# Substitutions in a minibinder against a Leptospira helix-turn-helix protein

The target is a DNA-binding helix-turn-helix protein from Leptospira.

Target sequence: MKTQTPGQRIKFIRTEGLGRKLNQEEFATSIFLSQSQLSKLENDETEVSEQTAFVIEVVHGYKMDWVLKGKGSKHPLKEEIKEDLVNKFEALDRLFRKMEYYPKSKKSFDSYFKLSDKKREAVDLIIHCLLGE

Starting binder sequence: SEMRRQQREIIRRLFRVQVRYGVRLTLEDRQHLAKLFLRGDMDKARRYADRLVEEAKEEAARQ

This is the structural model for those sequences.
Amino acid sequence: MKTQTPGQRIKFIRTEGLGRKLNQEEFATSIFLSQSQLSKLENDETEVSEQTAFVIEVVHGYKMDWVLKGKGSKHPLKEEIKEDLVNKFEALDRLFRKMEYYPKSKKSFDSYFKLSDKKREAVDLIIHCLLGE
Amino acid sequence: SEMRRQQREIIRRLFRVQVRYGVRLTLEDRQHLAKLFLRGDMDKARRYADRLVEEAKEEAARQ
């Protein structure tokens, strides 16, 4: 839908997938591309190489096969052996990757757990209203 | 390719280390590793990964 092509999936990662919207120059630098190269990829003007998709996986944690083909999980494969701890760590790892590009969220996260139960419920309501509309 | 497979094994190893020791690679760590992979310098990539493993153990031991 919004991510029907590899370029659209890369644009999704840049604009929605990392905790804040990054401009093209900033995101391109993180994966060793020029802004012009990234712009062409996002607009489907050039093909996304396996090498580029792999760098995105290493740096930003989005699976190469999802970037290239749109199939499977967006996030790194789980270990072959299923573990409750591994699953929990993977969820936390995705959150921390987002915090790397939006570090103010860590302070907000810490502050949230210092609130009383009543105040946390009020914050939850505000968040749901802002998202659910 | 065989090089990509070796690179994925390094990534899987580092993921297991992060889970085992409760630590995380930084963005800068991941970017440096990716640069080594782009260069195809697998000797340096393995040595860097070994360093990251040792740093993770040291960080966990300070707990």

All complexes here are computer models, and the binding outcomes drawn from them are predictions rather than measurements.

## Binder helix 1, the loop and helix 2

Q: The starting binder is the first reference. What does R4Q do in helix 1, where binder Arg4 rests against target Phe54?

A: Predicted affinity is about the same, so the reference stays. Gln4 has no steady contact, the binder shifts, and contacts with target Leu85 and Phe89 disappear. Arg4 seems to contribute little in this arrangement.

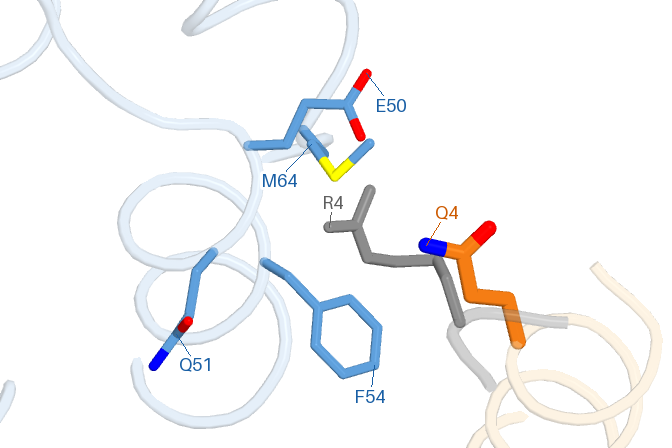
R4Q near target Glu50, Gln51 and Phe54, with the old side chain gray, the new one orange and target residues blue. These views use one predicted model apiece and draw its polar contacts as dashes; some don't hold up in repeat predictions, and the text doesn't count them.

Q: What follows from R24Y with R30L? Binder Arg24, in the loop, forms salt bridges with target Asp93 and Glu100. Binder Arg30, in helix 2, also pairs with Glu100 and hydrogen-bonds to the target's Val59 backbone.

A: Predicted affinity is far lower, and the mutant cannot be placed reliably on the target. Both arginines lie near the like-charged target Arg97, but losing their salt bridges probably outweighs any relief from repulsion.

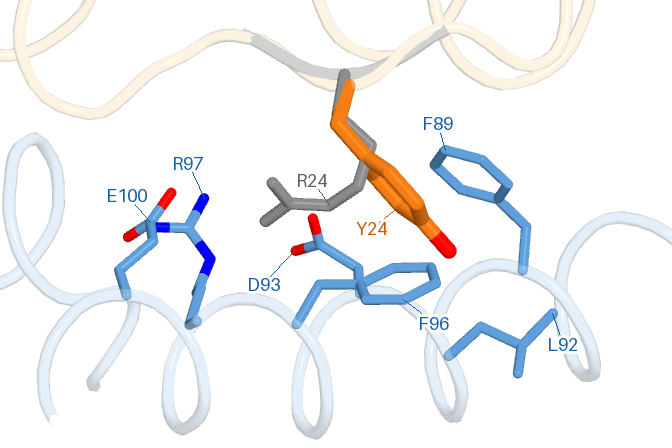
R24Y laid onto the reference pose, near target Asp93, Phe96, Arg97 and Glu100.

Q: How does R24K with A34W fare? Besides the salt-bridging loop arginine, this replaces binder Ala34, which sits against target Phe32 and Val58.

A: The pair is predicted to weaken binding greatly, and no dependable complex emerges. Lysine keeps the positive charge, so suspicion falls on tryptophan crowding a space suited to alanine, though neither substitution is tested alone.

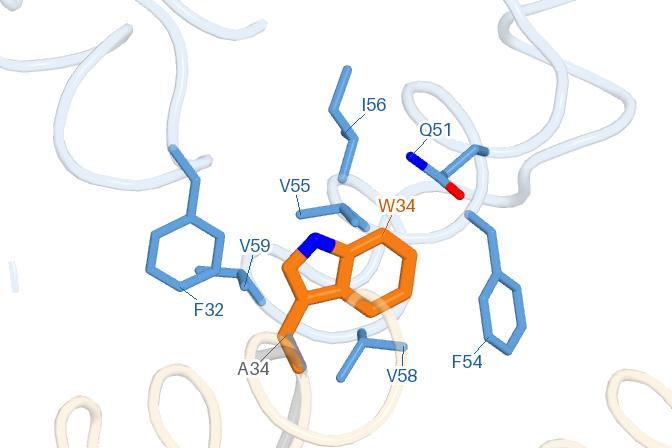
A34W overlaid on the reference pose, among target Phe32, Val55, Val58 and Val59.

## The binder's hydrophobic face

Q: What happens with Q7E, F15K and F37M? Binder Gln7 touches target Phe54, binder Phe15 lies against target Glu79, Val86, Phe89 and Glu90, and binder Phe37 covers target Phe54 and Val58.

A: This mutant has much lower predicted affinity and no trustworthy pose. Removing both aromatic rings while adding charges plausibly spoils the match to a largely nonpolar surface.

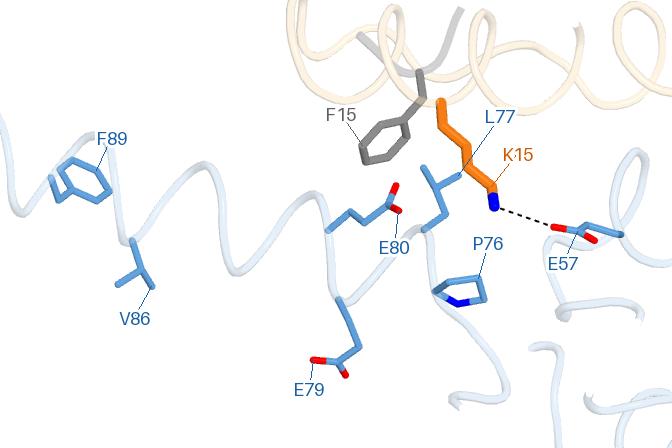
F15K with target Pro76, Leu77, Glu79, Val86 and Phe89.

Q: And L25Y, L27N and F37I? Binder Leu25 only grazes target Glu100, while binder Leu27 bonds to that glutamate through its backbone and touches target Tyr101. Binder Phe37 meets target Phe54 and Val58.

A: Binding is predicted to weaken sharply, with the binder's placement left uncertain. The shorter, branched isoleucine may cover the target less well than a ring, but the other substitutions could share the blame.

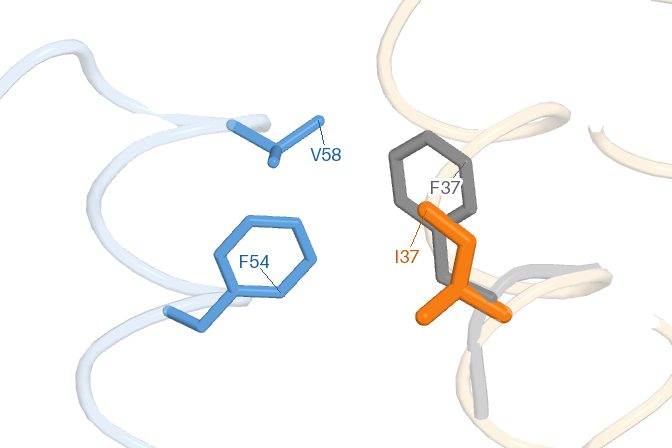
F37I beside target Phe54 and Val58.

Q: What do L27F and Q31V do? Binder Leu27 contacts target Glu100 and Tyr101, and binder Gln31 touches target Val59 while hydrogen-bonding to the target's Ser30 backbone.

A: Predicted affinity is lower. In a shifted pose, binder Phe27 meets target Ser30 and Val59, and binder Val31 meets target Phe32 and Val59. Binder Arg8 loses its salt bridge to target Glu57, and helix 1 loses packing on target Phe89. The new contacts apparently cannot repay these losses and the missing glutamine hydrogen bond.

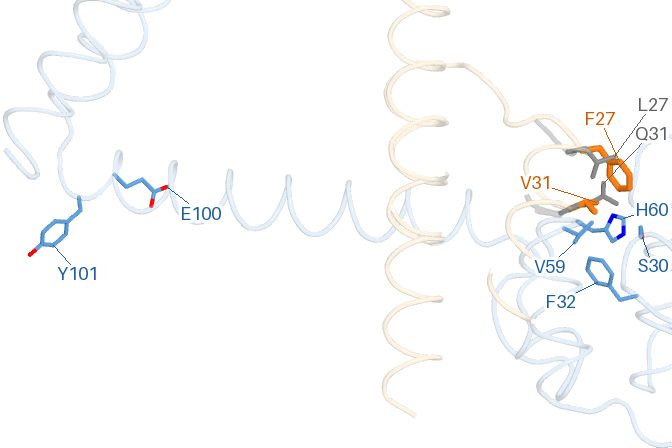
Q31V and L27F with target Ser30, Phe32, Val59, Glu100 and Tyr101.

Q: What is the effect of F15L, which replaces the binder's ring lying against target Glu79, Val86, Phe89 and Glu90?

A: It is predicted to strengthen binding, and this mutant becomes the reference. Leu15 settles against target Pro76 and Leu77, and binder Arg12 gains contact with target Glu80. Binder Arg30 is no longer near target Arg97, though contacts with target Leu85 and Tyr101 are lost. A smaller side chain that is still hydrophobic seems to suit the target loop.

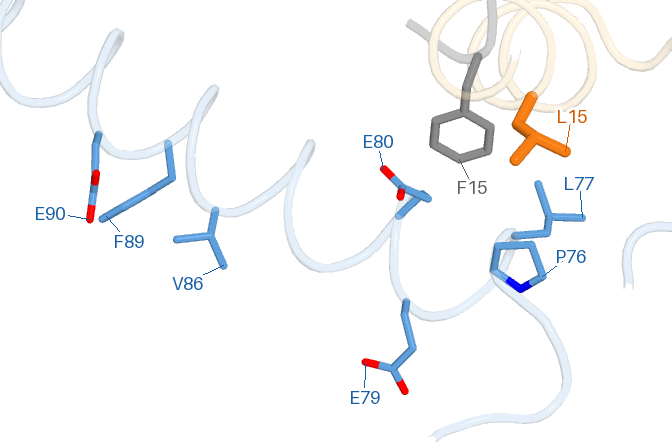
F15L with target Pro76, Leu77, Glu79, Val86 and Phe89.

Q: With Leu15 carried forward, what comes of V19P and L38A? Binder Val19 now touches target Leu77 and Ile81, and binder Leu38 sits among target Phe32, Gln51 and Val55.

A: Predicted affinity falls steeply, and the model finds no convincing arrangement. Either substitution could be responsible, since proline tends to disrupt a helix and alanine lacks leucine's reach.

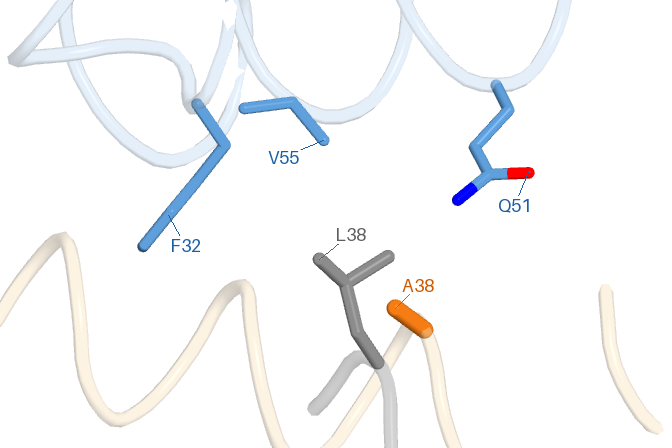
L38A beside target Phe32, Gln51 and Val55.

## Around target Phe32, Phe54 and Val59

Q: How does R4W compare with the reference, in which binder Arg4 leans on target Phe54?

A: Its predicted affinity is far lower. Trp4 touches target Glu50, Gln51 and Phe54, and the binder shifts. These contacts do not explain the drop, but they show that touching more of the target need not help.

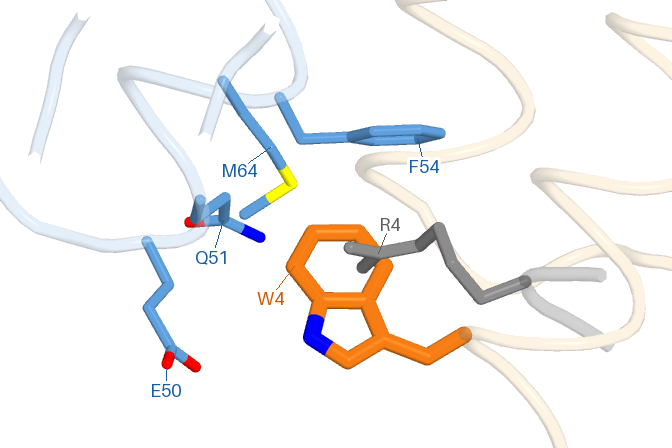
R4W with target Glu50, Gln51, Phe54 and Met64.

Q: What about L27N with L33H? In the reference, binder Leu27 only brushes target Val59 and His60, and binder Leu33 just reaches target Val58.

A: Together they are predicted to weaken binding severely, leaving no reliable pose. Such light contacts hardly account for this. The leucines may help hold the binder's own helices together, a job polar residues do poorly.

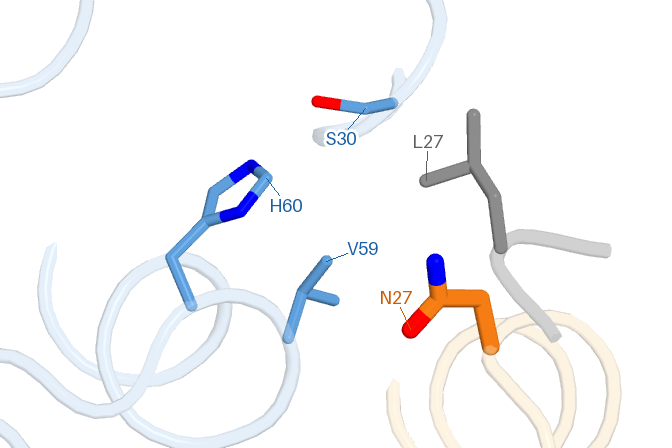
L27N near target Ser30, Val59 and His60.

Q: What results from L15A, A34N and F37Y? Binder Leu15 contacts target Pro76 and Leu77, binder Ala34 contacts target Phe32 and Val58, and binder Phe37 contacts target Phe54 and Val58.

A: Predicted affinity is much lower, and the complex is too uncertain to read. Alanine probably gives up packing on the target loop, while asparagine brings a polar group into a tight nonpolar site. The tyrosine's effect cannot be separated out.

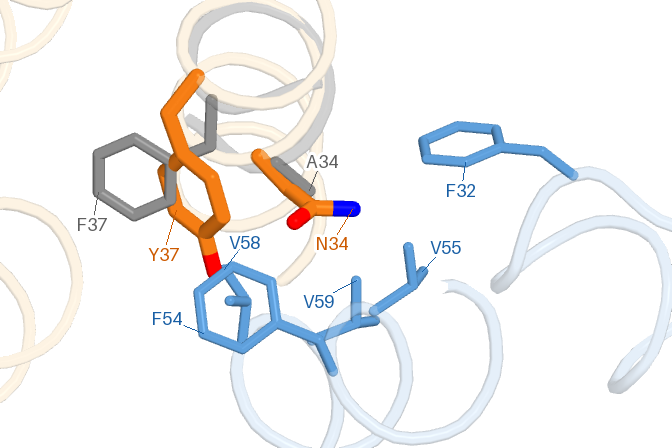
A34N and F37Y laid onto the reference pose, with target Phe32, Phe54 and Val58.

Q: What does L38F do where binder Leu38 nestles among target Phe32, Gln51 and Val55?

A: The substitution is predicted to weaken binding. Of those partners Phe38 keeps only Gln51, the pose moves, and binder Phe37 loses target Phe54. The rigid ring likely fits this site less well than leucine.

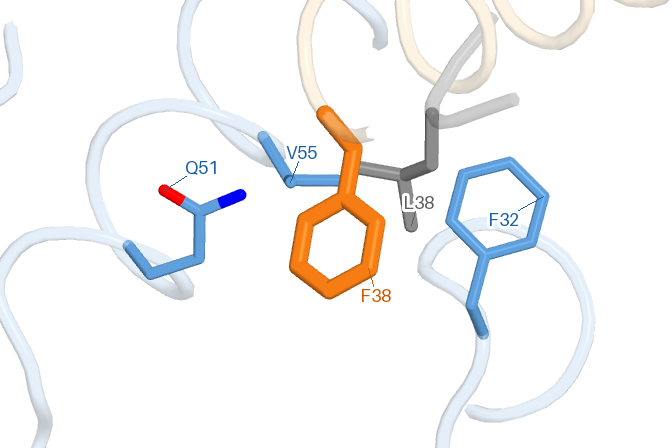
L38F with target Phe32, Gln51 and Val55.

Q: How do R4F, Q7L and L15M fare together? Binder Arg4 and Gln7 both touch target Phe54, and binder Leu15 touches target Pro76 and Leu77.

A: Predicted affinity is essentially unchanged, and the reference stands. Binder Phe4 reaches target Glu50, Phe54 and Met64, and binder Leu7 meets target Phe54 and Val58, while Met15 keeps only target Leu77. Binder Ile11 loses target Phe54, and binder Gln31 and Ala34 lose target Phe32, so gains and losses may cancel.

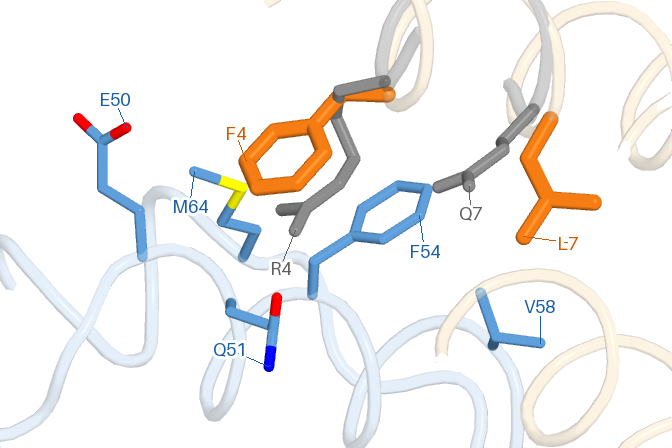
R4F and Q7L near target Glu50, Phe54, Val58 and Met64, with the old binder laid onto the new pose.

Q: What happens with L15H, R16K and R30L? Binder Leu15 lies on target Pro76 and Leu77, binder Arg16 pairs with target Asp84, and binder Arg30 touches target Val59 and hydrogen-bonds to its backbone.

A: The mutant's predicted affinity is far lower, with no well-defined complex. Lysine preserves the charge, so the likelier causes are a polar histidine on the nonpolar loop residues and the loss of Arg30's hydrogen bond.

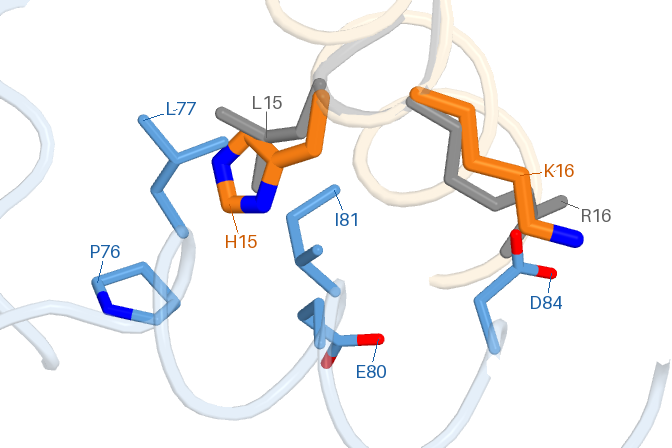
L15H and R16K overlaid on the reference pose, near target Pro76, Leu77 and Asp84.

Q: What does R30W do by itself, replacing the binder arginine that bonds to the backbone of target Val59?

A: It is predicted to weaken binding drastically, and no credible pose remains. This single substitution shows that position 30 is sensitive. Tryptophan probably cannot reproduce arginine's flexible reach to the backbone, and its bulk may also interfere.

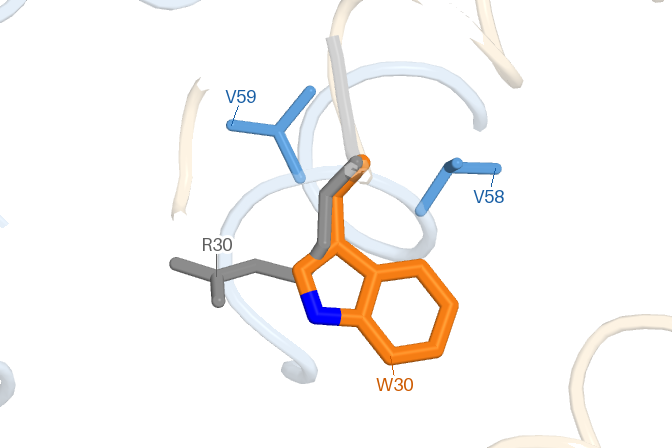
R30W laid onto the reference pose, beside target Val58 and Val59.

## Near target Gln51 and Ile81

Q: What follows from F37Y, K44E and D50E? Binder Phe37 lies on target Phe54 and Val58, while binder Lys44 and Asp50, in helix 3, have no lasting target contact.

A: Predicted affinity is higher, and all three enter the reference. Tyr37 packs against target Gln51 and Phe54 and hydrogen-bonds to Gln51, while the new glutamates make no steady contact. As the pose shifts, binder Arg8 trades target Glu57 for target Glu50, and binder Arg4 and Gln7 leave target Phe54. A ring that can also hydrogen-bond is a plausible cause, although the helix 3 substitutions may contribute.

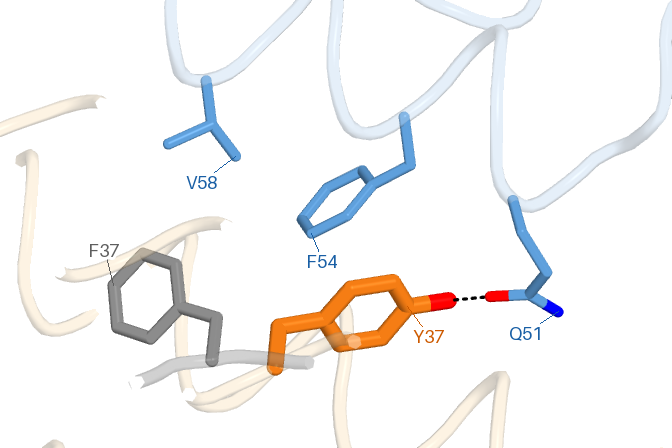
F37Y with target Gln51, Phe54 and Val58.

Q: What is the effect of R16F, now that binder Arg16 forms a salt bridge with target Glu80?

A: Predicted affinity holds about level, so the substitution is not kept. Phe16 only skims target Ile81, and binder Arg4 loses its contact with target Gln51. The salt bridge appears dispensable.

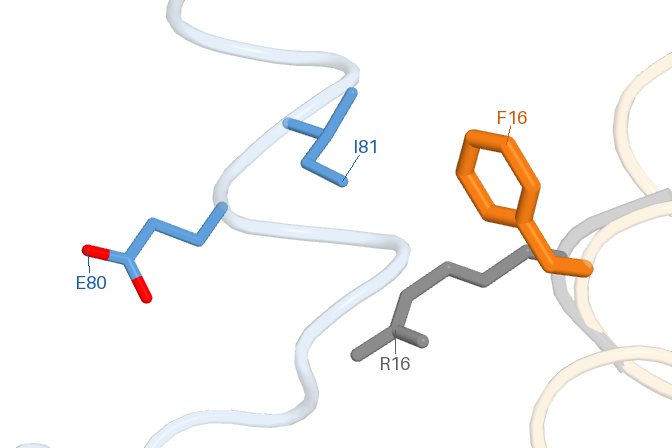
R16F near target Glu80 and Ile81.

Q: And R16F with R20I? Binder Arg16 pairs with target Glu80, and the backbone of binder Arg20 hydrogen-bonds to target Lys88.

A: The pair is predicted to strengthen binding and becomes the reference. Phe16 and Ile20 both pack against target Ile81. In the shifted pose, binder Arg4 forms salt bridges with target Glu50 and Asp65 and binder Gln7 regains target Phe54, while binder Arg8 leaves target Glu50 and Phe54. Since R16F alone is neutral, R20I seems to make the difference, perhaps by completing a hydrophobic patch. Whether it needs Phe16 is untested.

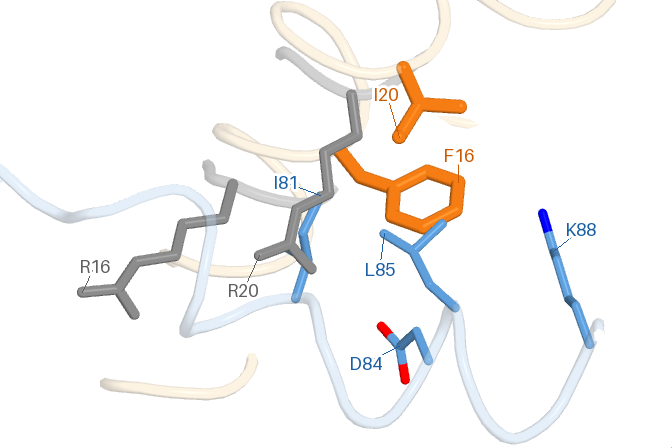
R16F and R20I near target Ile81, Asp84, Leu85 and Lys88, with the old binder laid onto the new pose.

## The whole interface

The best design carries F15L, R16F, R20I, F37Y, K44E and D50E. Its predicted affinity is far higher than the starting binder's, and its interface is modeled with confidence.

Final binder sequence: SEMRRQQREIIRRLLFVQVIYGVRLTLEDRQHLAKLYLRGDMDEARRYAERLVEEAKEEAARQ

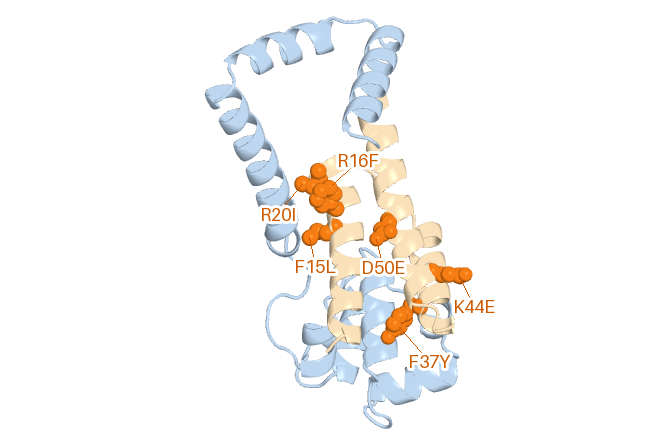
The final complex, with the target pale blue, the binder pale orange and the substituted side chains as orange spheres.

The predictions favor a binder that covers target Phe32, Phe54, Val55 and Val58 with closely fitted, mostly nonpolar side chains: Ile11, a small Ala34, Leu38, and a Tyr37 that also reaches target Gln51. On helix 1, they favor leucine over phenylalanine at position 15, joined by hydrophobic residues at 16, 19 and 20 around target Ile81.

Polar contacts frame these patches. Binder Arg30 and Gln31 hydrogen-bond to the target backbone, at Val58 and Ser30 in the final model, and binder Arg4 and Arg8 meet acidic target residues, though position 4 tolerates some change in earlier poses. The predictions disfavor tryptophan at binder positions 4 and 30 and phenylalanine at 38. Less certainly, because the evidence comes from combined substitutions, they argue against enlarging Ala34, putting proline in helix 1, or making positions 15, 27 and 33 polar.